Nanobody design against an HTH marR-type domain-containing protein

Target sequence: MDNVINEKILEELATIRKLLTVLSQDKLLDFNEQISNRYLTTEQRKKMYDLFDGTKSLKEIATEVNTSSEAVRLFAVSLEKAGLIEYIYNSKAKCPKRLF

Starting nanobody (both chains numbered sequentially): EVQLVESGGGLVQPGGSLRLSCAASGRASGLREMAWFRQAPGQEREFVAGISWGGASTLYADSVRGRFTNSRDNSKNTLYLQMNSLRAEDTAVYYCAATALRGGRLTPHPDYFFYWGQGTLVTVSS

Backbone model:
């Protein structure tokens, strides 16, 4: 019973997501391009942004892209001020998650 | 206003290798994921390999894992698919696809890719 209700909710959410994506394709591409041109100006920053998925700490991201935790933190601060990321907190660390 | 152009297809013997290229032009910096799909005659389009726009994440179909490698040349906005140990069942038209959808994880579902190339034919035959 509960499983059937959950499946219906997931189907409706998937449908809504598809509709919103179709209706906003050009605007999403434009917005993403502005983000890329302003904030994702180096290959290192592109890789960091890819890894901002809410599951990795700043230290883990720094290790994966071969840079300092401070460099990742400063980048994340700039994106947070622009409203482009949020943080997911676990018991040991905060994990940046891109919103776009 | 994104254009994807594939190249590198051709005829190759079983066990051989090919490297496919997909050049992205136009507003490509707004893309967030690129992928390769393939379609054999009479079959549905099948996911092959995906890569995040920054190159940090990859996803492979089970049928190609260990034989195919996705990569990007960041200086040329080009996606590559290195195909090794090719088999007859790899014969298909290979399509480059891309999406502007934000993502925490890569998706193998073709419905979420809005930009598609024309395809390049790969034939694996003796």
């Amino acid at each position: 019973m509960d499983n059937v209700i959950n499946e219906k909710i997931l189907e409706e959410l998937a449908t809504i997501r598809k509709l919103l994506t179709v209706l906003s394709q050009d605007k999403l591409l434009d917005f993403n391009e502005q983000i890329s041109n302003r904030y994702l100006t180096t290959e290192q920053r592109k890789k960091m942004y890819d890894l901002f998925d809410g599951t990795k700490s700043l230290k883990e991201i720094a290790t994966e892209v071969n840079t300092s935790s401070e460099a990742v933190r400063l980048f994340a601060v700039s994106l947070e001020k622009a409203g482009l990321i949020e943080y997911i907190y676990n018991s040991k660390a905060k994990c940046p998650k891109r919103l776009f | 206003e994104v254009q994807l152009v594939e190249s590198g297809g051709g005829l190759v013997q079983p066990g051989g290798s090919l490297r496919l290229s997909c050049a992205a032009s136009g507003r490509a910096s707004g893309l967030r994921e690129m992928a390769w799909f393939r379609q054999a005659p009479g079959q549905e389009r099948e996911f092959v390999a995906g890569i995040s726009w920054g190159g940090a994440s990859t996803l492979y179909a089970d049928s190609v894992r260990g034989r195919f490698t996705n990569s990007r040349d960041n200086s040329k906005n080009t996606l590559y698919l290195q195909m090794n140990s090719l088999r007859a069942e790899d014969t298909a038209v290979y399509y480059c696809a891309a999406t502007a959808l934000r993502g925490g994880r890569l998706t193998p579902h073709p419905d979420y890719f809005f930009y598609w190339g024309q395809g390049t034919l790969v034939t694996v035959s003796s």

All structures and binding outcomes here are computed predictions, not laboratory measurements.

1. Problem: The starting design is the first reference. Its Tyr112, in CDR3, has no steady target contact. What does Y112F do? Solution: Predicted binding is weaker, so the change is dropped. Phe112 only grazes target Thr21, and the contacts do not explain why losing the hydroxyl matters.

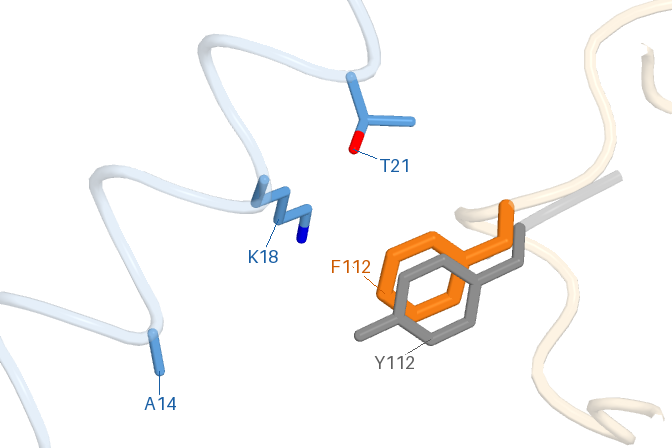
Y112F near target Ala14, Lys18 and Thr21, with the old side chain gray, the new one orange and target residues blue. Dashes in these pictures mark polar contacts in a single prediction; the text goes by what most predictions agree on, which may be fewer bonds.

2. Problem: In CDR1, Arg27 packs against target Leu29 and forms salt bridges with Asp30 and Glu33. In CDR2, Trp53 touches target Ser36, Leu40 and Lys46. What follows from R27L with W53T? Solution: Predicted binding is about the same, and neither is kept. Leu27 touches target Leu29 and Glu33, while Thr53 brushes Asp50. New backbone hydrogen bonds from binder Ser29 and Gly30 to target Glu33 may offset the lost salt bridges.

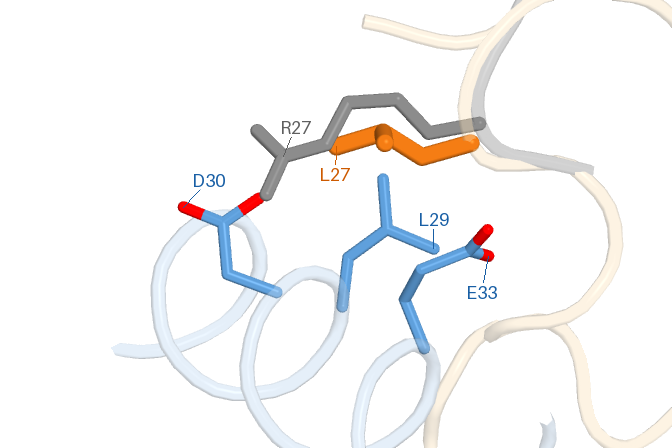
R27L beside target Leu29, Asp30 and Glu33.

3. Problem: Binder Trp53 still rests against target Ser36, Leu40 and Lys46. How does W53L fare? Solution: Predicted binding is stronger, and W53L enters the reference. Leu53 keeps the contact with target Lys46, which binder Asn74 now touches too. A smaller hydrophobic side chain may let the binder settle closer.

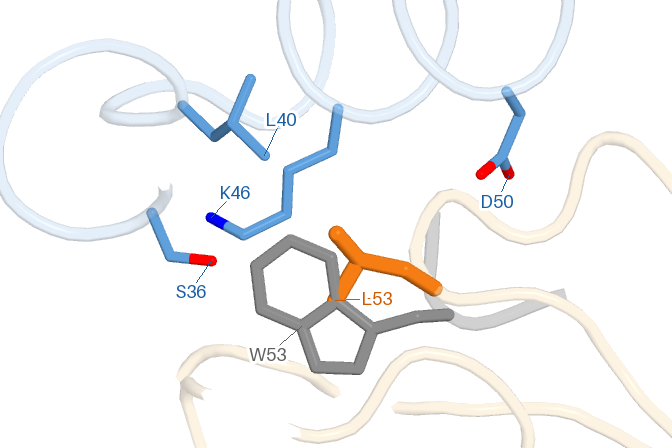
W53L with target Ser36, Leu40, Lys46 and Asp50.

4. Problem: Arg102 in CDR3 lies against target Arg98 and Phe100. What happens with R102Y? Solution: The change strengthens predicted binding and is carried forward. Tyr102 keeps both contacts, adds target Tyr49, and hydrogen-bonds to the side chain and backbone of Asp50. Binder Leu53 also gains a backbone bond to Asp50. These bonds probably help, as may removing a positive charge beside target Arg98.

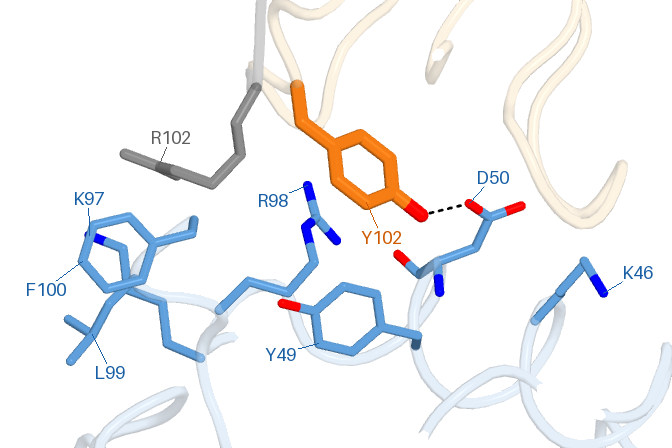
R102Y among target Tyr49, Asp50, Arg98 and Phe100.

5. Problem: Ser57 in CDR2 makes no lasting contact with the target. Does S57G matter? Solution: Predicted binding hardly moves, and the reference stands. Gly57 has only marginal contact with target Asp50, suggesting that this position contributes little.

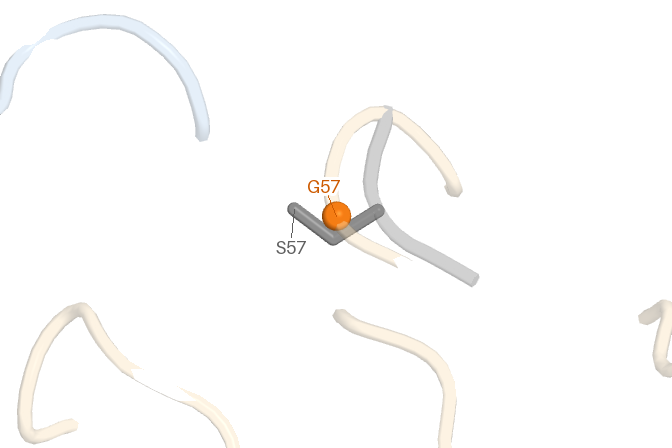
S57G, with no target residue near enough to draw.

6. Problem: Arg32 in CDR1 packs against target Asn32 and hydrogen-bonds to its backbone and to Ser36. What does R32L do? Solution: Predicted binding is far weaker, so arginine stays. No reliable bound arrangement emerges, leaving the new contacts unknown. A plausible cause is that leucine's side chain cannot form either hydrogen bond.

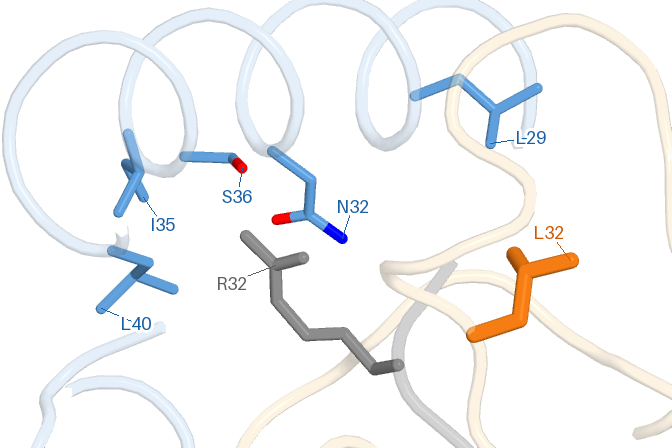
R32L near target Asn32, Ile35 and Ser36.

7. Problem: Binder Leu53 touches target Lys46, and its backbone bonds to Asp50. What is the effect of L53V? Solution: Valine gives much weaker predicted binding and is discarded. It has no steady target contact, binder Arg32 loses its bond to target Ser36, and binder Asn74 loses target Glu43 and Lys46. Being shorter and branched nearer the backbone, valine may reach poorly and shift the loop.

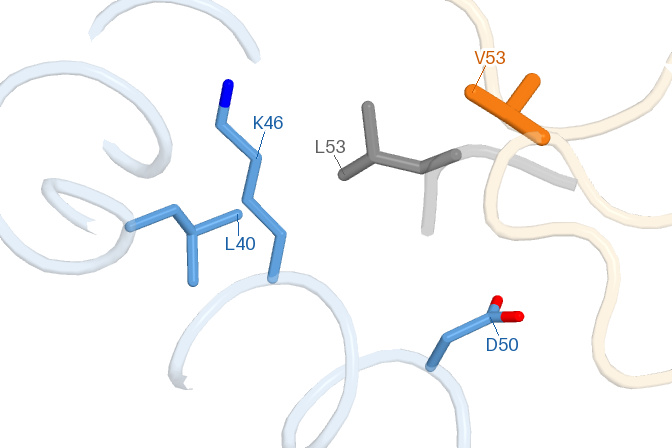
L53V with target Leu40, Lys46 and Asp50.

8. Problem: L53Q puts a polar amide where binder Leu53 meets target Lys46 and Asp50. How does it compare? Solution: Predicted binding is weaker, and leucine remains. Gln53 hydrogen-bonds to target Ser36, but binder Tyr102 loses its contacts with target Tyr49 and Asp50. The new bond apparently comes at the expense of more useful ones.

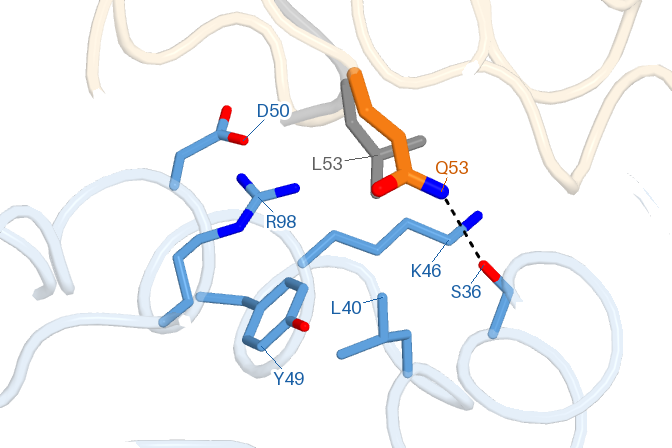
L53Q among target Ser36, Lys46, Tyr49 and Asp50.

9. Problem: Binder Tyr102 touches target Tyr49, Arg98 and Phe100 and bonds to Asp50. What comes of Y102Q? Solution: Predicted binding is essentially unchanged, so the reference keeps tyrosine. Gln102 still hydrogen-bonds to target Asp50 and lies against Arg98. An uncharged hydrogen-bond donor may therefore matter more here than an aromatic ring.

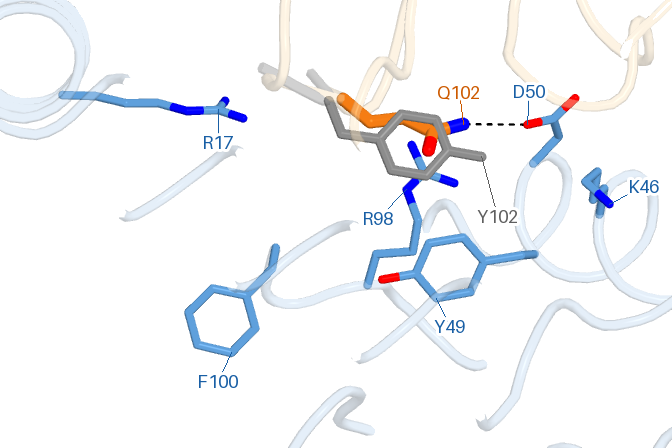
Y102Q beside target Tyr49, Asp50, Arg98 and Phe100.

10. Problem: Phe114 in CDR3 covers target Thr21, Val22 and Gln25, all in a helix. What does F114T do? Solution: It leaves predicted binding about level and is not adopted. Thr114 touches only target Gln25, which suggests that the ring's wider packing is dispensable.

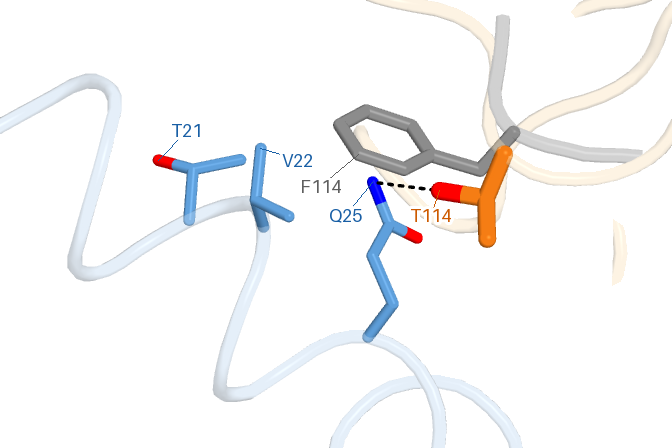
F114T with target Thr21, Val22 and Gln25.

11. Problem: Binder Arg32 bonds to target Asn32 and Ser36. Ala100 in CDR3 touches target Leu28 and Leu29 and makes a backbone bond to Asn32. How do R32Q and A100P fare together? Solution: The pair weakens predicted binding and is dropped. Gln32 bonds to target Asn32 and Arg98 but not Ser36, and Pro100 loses target Leu29 while keeping the other contacts. Either loss could contribute, and this trial cannot separate them.

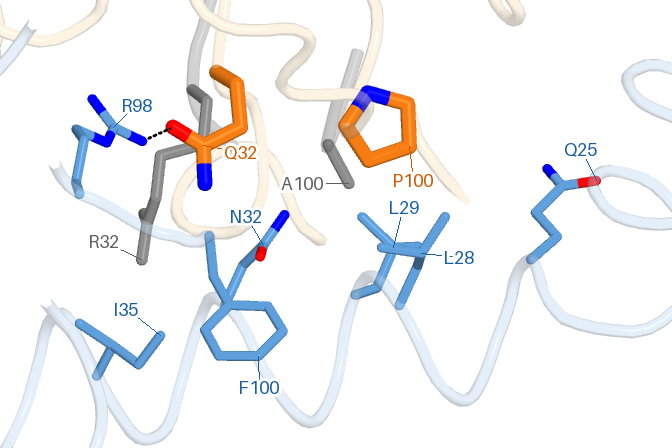
R32Q and A100P near target Leu28, Leu29, Asn32 and Arg98.

12. Problem: Binder Leu53 contacts both the positive Lys46 and the negative Asp50 of the target. What happens with L53D? Solution: Predicted binding becomes weaker, and the reference holds. Asp53 forms a salt bridge with target Arg98 but sits near Asp50. Repulsion between the acids, plus contacts lost by binder Arg32 and Asn74, probably outweighs that bridge.

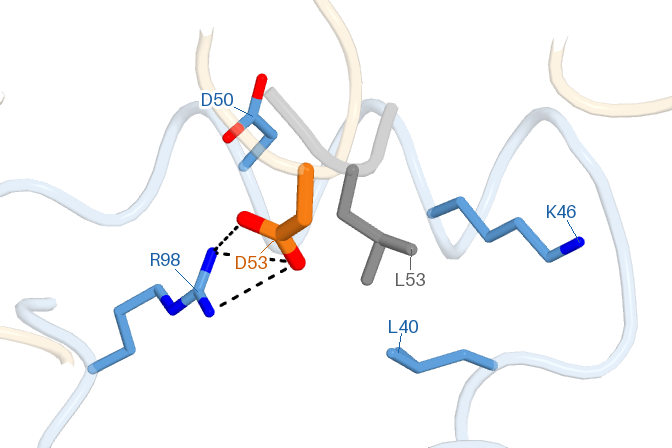
L53D among target Leu40, Lys46, Asp50 and Arg98.

13. Problem: Ser29 in CDR1 hydrogen-bonds to target Glu33 and Ser36, and the backbone of Gly54 in CDR2 bonds to target Asp50. What do S29K and G54W do? Solution: Weaker predicted binding results, so neither is retained. Lys29 loses the bond to target Glu33. Trp54 packs against target Leu40, Lys46 and Asp50, but binder Leu53 loses its contacts and binder Arg32 loses target Ser36. The large ring may displace its neighbours, though its effect is not isolated.

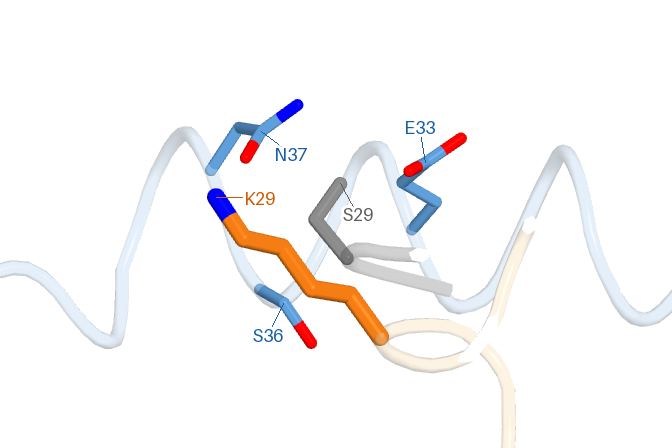
S29K beside target Glu33, Ser36 and Asn37.

14. Problem: Binder Gly54 bonds through its backbone to target Asp50, while Asp111 in CDR3 grazes target Lys18. What do G54S and D111E do? Solution: Predicted binding is stronger, and both join the reference. Ser54 adds a side-chain bond to target Asp50 and takes over packing against Lys46 from binder Leu53. The longer Glu111 rests against target Lys18. Either change could account for the gain.

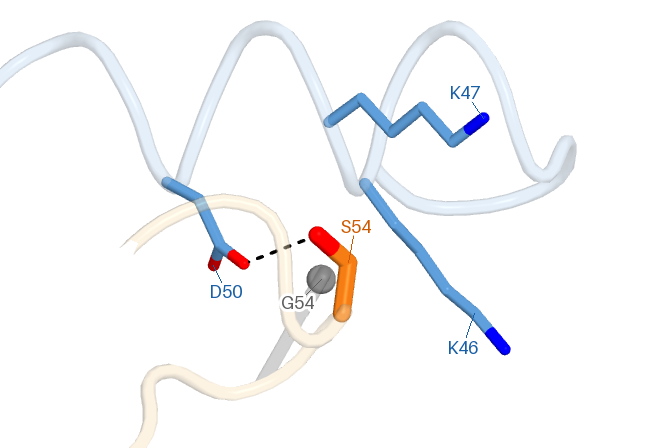
G54S with target Lys46, Lys47 and Asp50.

15. Problem: Binder Arg32 bonds to target Asn32 and Ser36, and Gly55 in CDR2 skims target Asp50. What follows from R32Y with G55Q? Solution: Together they make predicted binding far weaker and are discarded. Tyr32 lies against target Arg98 without arginine's bonds, while Gln55 still only skims Asp50. The lost bonds are the likelier cause, consistent with R32L, but G55Q may contribute.

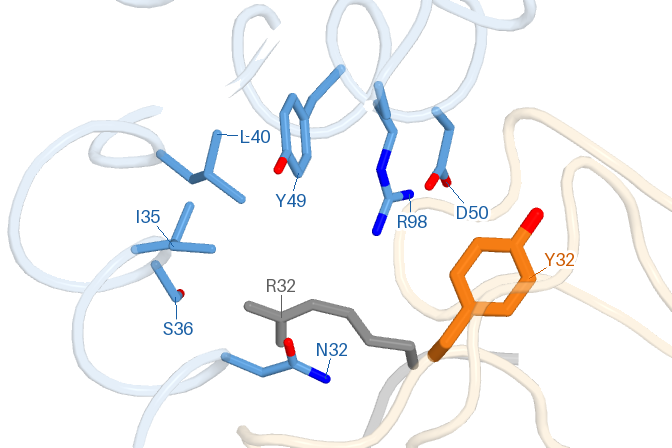
R32Y near target Asn32, Ser36 and Arg98.

16. Problem: The backbone of binder Leu53 bonds to target Asp50, and binder Tyr102 engages target Tyr49, Asp50, Arg98 and Phe100. How do L53H and Y102M compare? Solution: Predicted binding is much weaker, leaving the reference unchanged. His53 makes only glancing contacts. Met102 packs against target Tyr49, Asp50 and Arg98 without hydrogen bonds, and binder Gly103 and Gly104 lose backbone pairing with target Phe100 and Arg98. A loosened CDR3 may explain this, though neither change is tested alone.

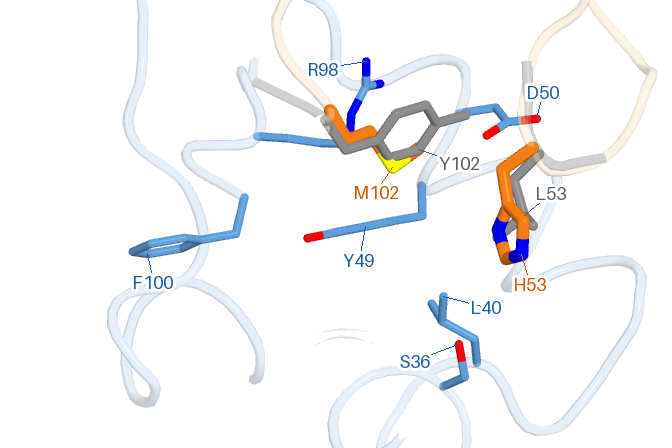
Y102M and L53H among target Ser36, Tyr49, Asp50, Arg98 and Phe100.

17. Problem: Binder Ser54 touches target Lys46 and bonds to Asp50 through both backbone and side chain. What does S54G do with binder Glu111 still present? Solution: Predicted binding is weaker, so serine stays. Gly54 retains only the backbone bond to target Asp50. This isolates a benefit from serine, probably through its hydroxyl and packing, while the value of Glu111 remains uncertain.

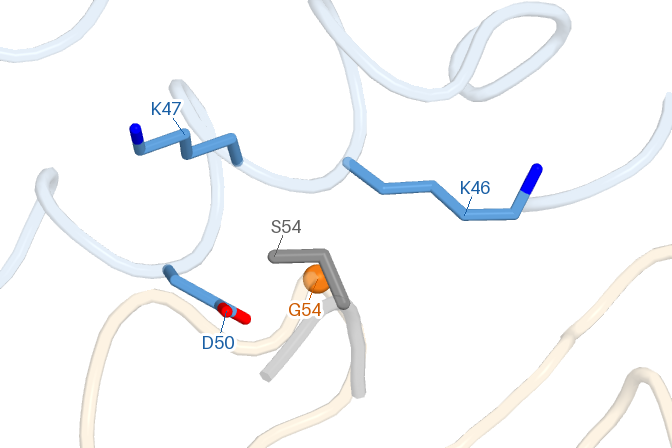
S54G beside target Lys46, Lys47 and Asp50.

The best design comes from trial 14 and carries W53L, G54S, R102Y and D111E. Its predicted binding is far stronger than that of the starting design, and its interface is modelled with confidence.

Final sequence: EVQLVESGGGLVQPGGSLRLSCAASGRASGLREMAWFRQAPGQEREFVAGISLSGASTLYADSVRGRFTNSRDNSKNTLYLQMNSLRAEDTAVYYCAATALYGGRLTPHPEYFFYWGQGTLVTVSS

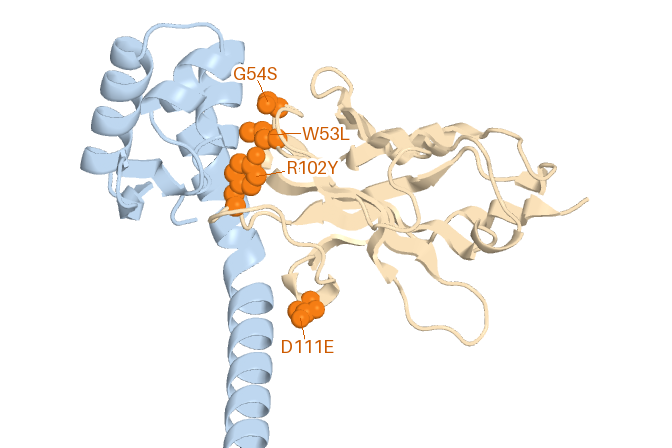
The final complex, with the target pale blue, the binder pale orange and the side chains that differ from the start as orange spheres.

Against this target, the predictions favor uncharged hydrogen-bond donors around its Asp50: serine at binder position 54 and tyrosine or glutamine at 102. At binder position 53 they favor leucine over bulky tryptophan, short valine, polar glutamine or acidic aspartate. They also favor keeping binder Arg32, which bonds to target Asn32 and Ser36, since every trial replacing it weakens predicted binding.

In the final model, binder Ala100 and Leu101 supply hydrophobic packing around target Leu28, and binder Gly103 and Gly104 pair with the target backbone at Phe100 and Arg98. Binder positions 57 and 114 tolerate the smaller residues tried, whereas 112 prefers tyrosine to phenylalanine. The predictions argue against placing a negative charge beside target Asp50, or gaining new contacts at the cost of the hydrogen bonds to target Asp50 and Ser36.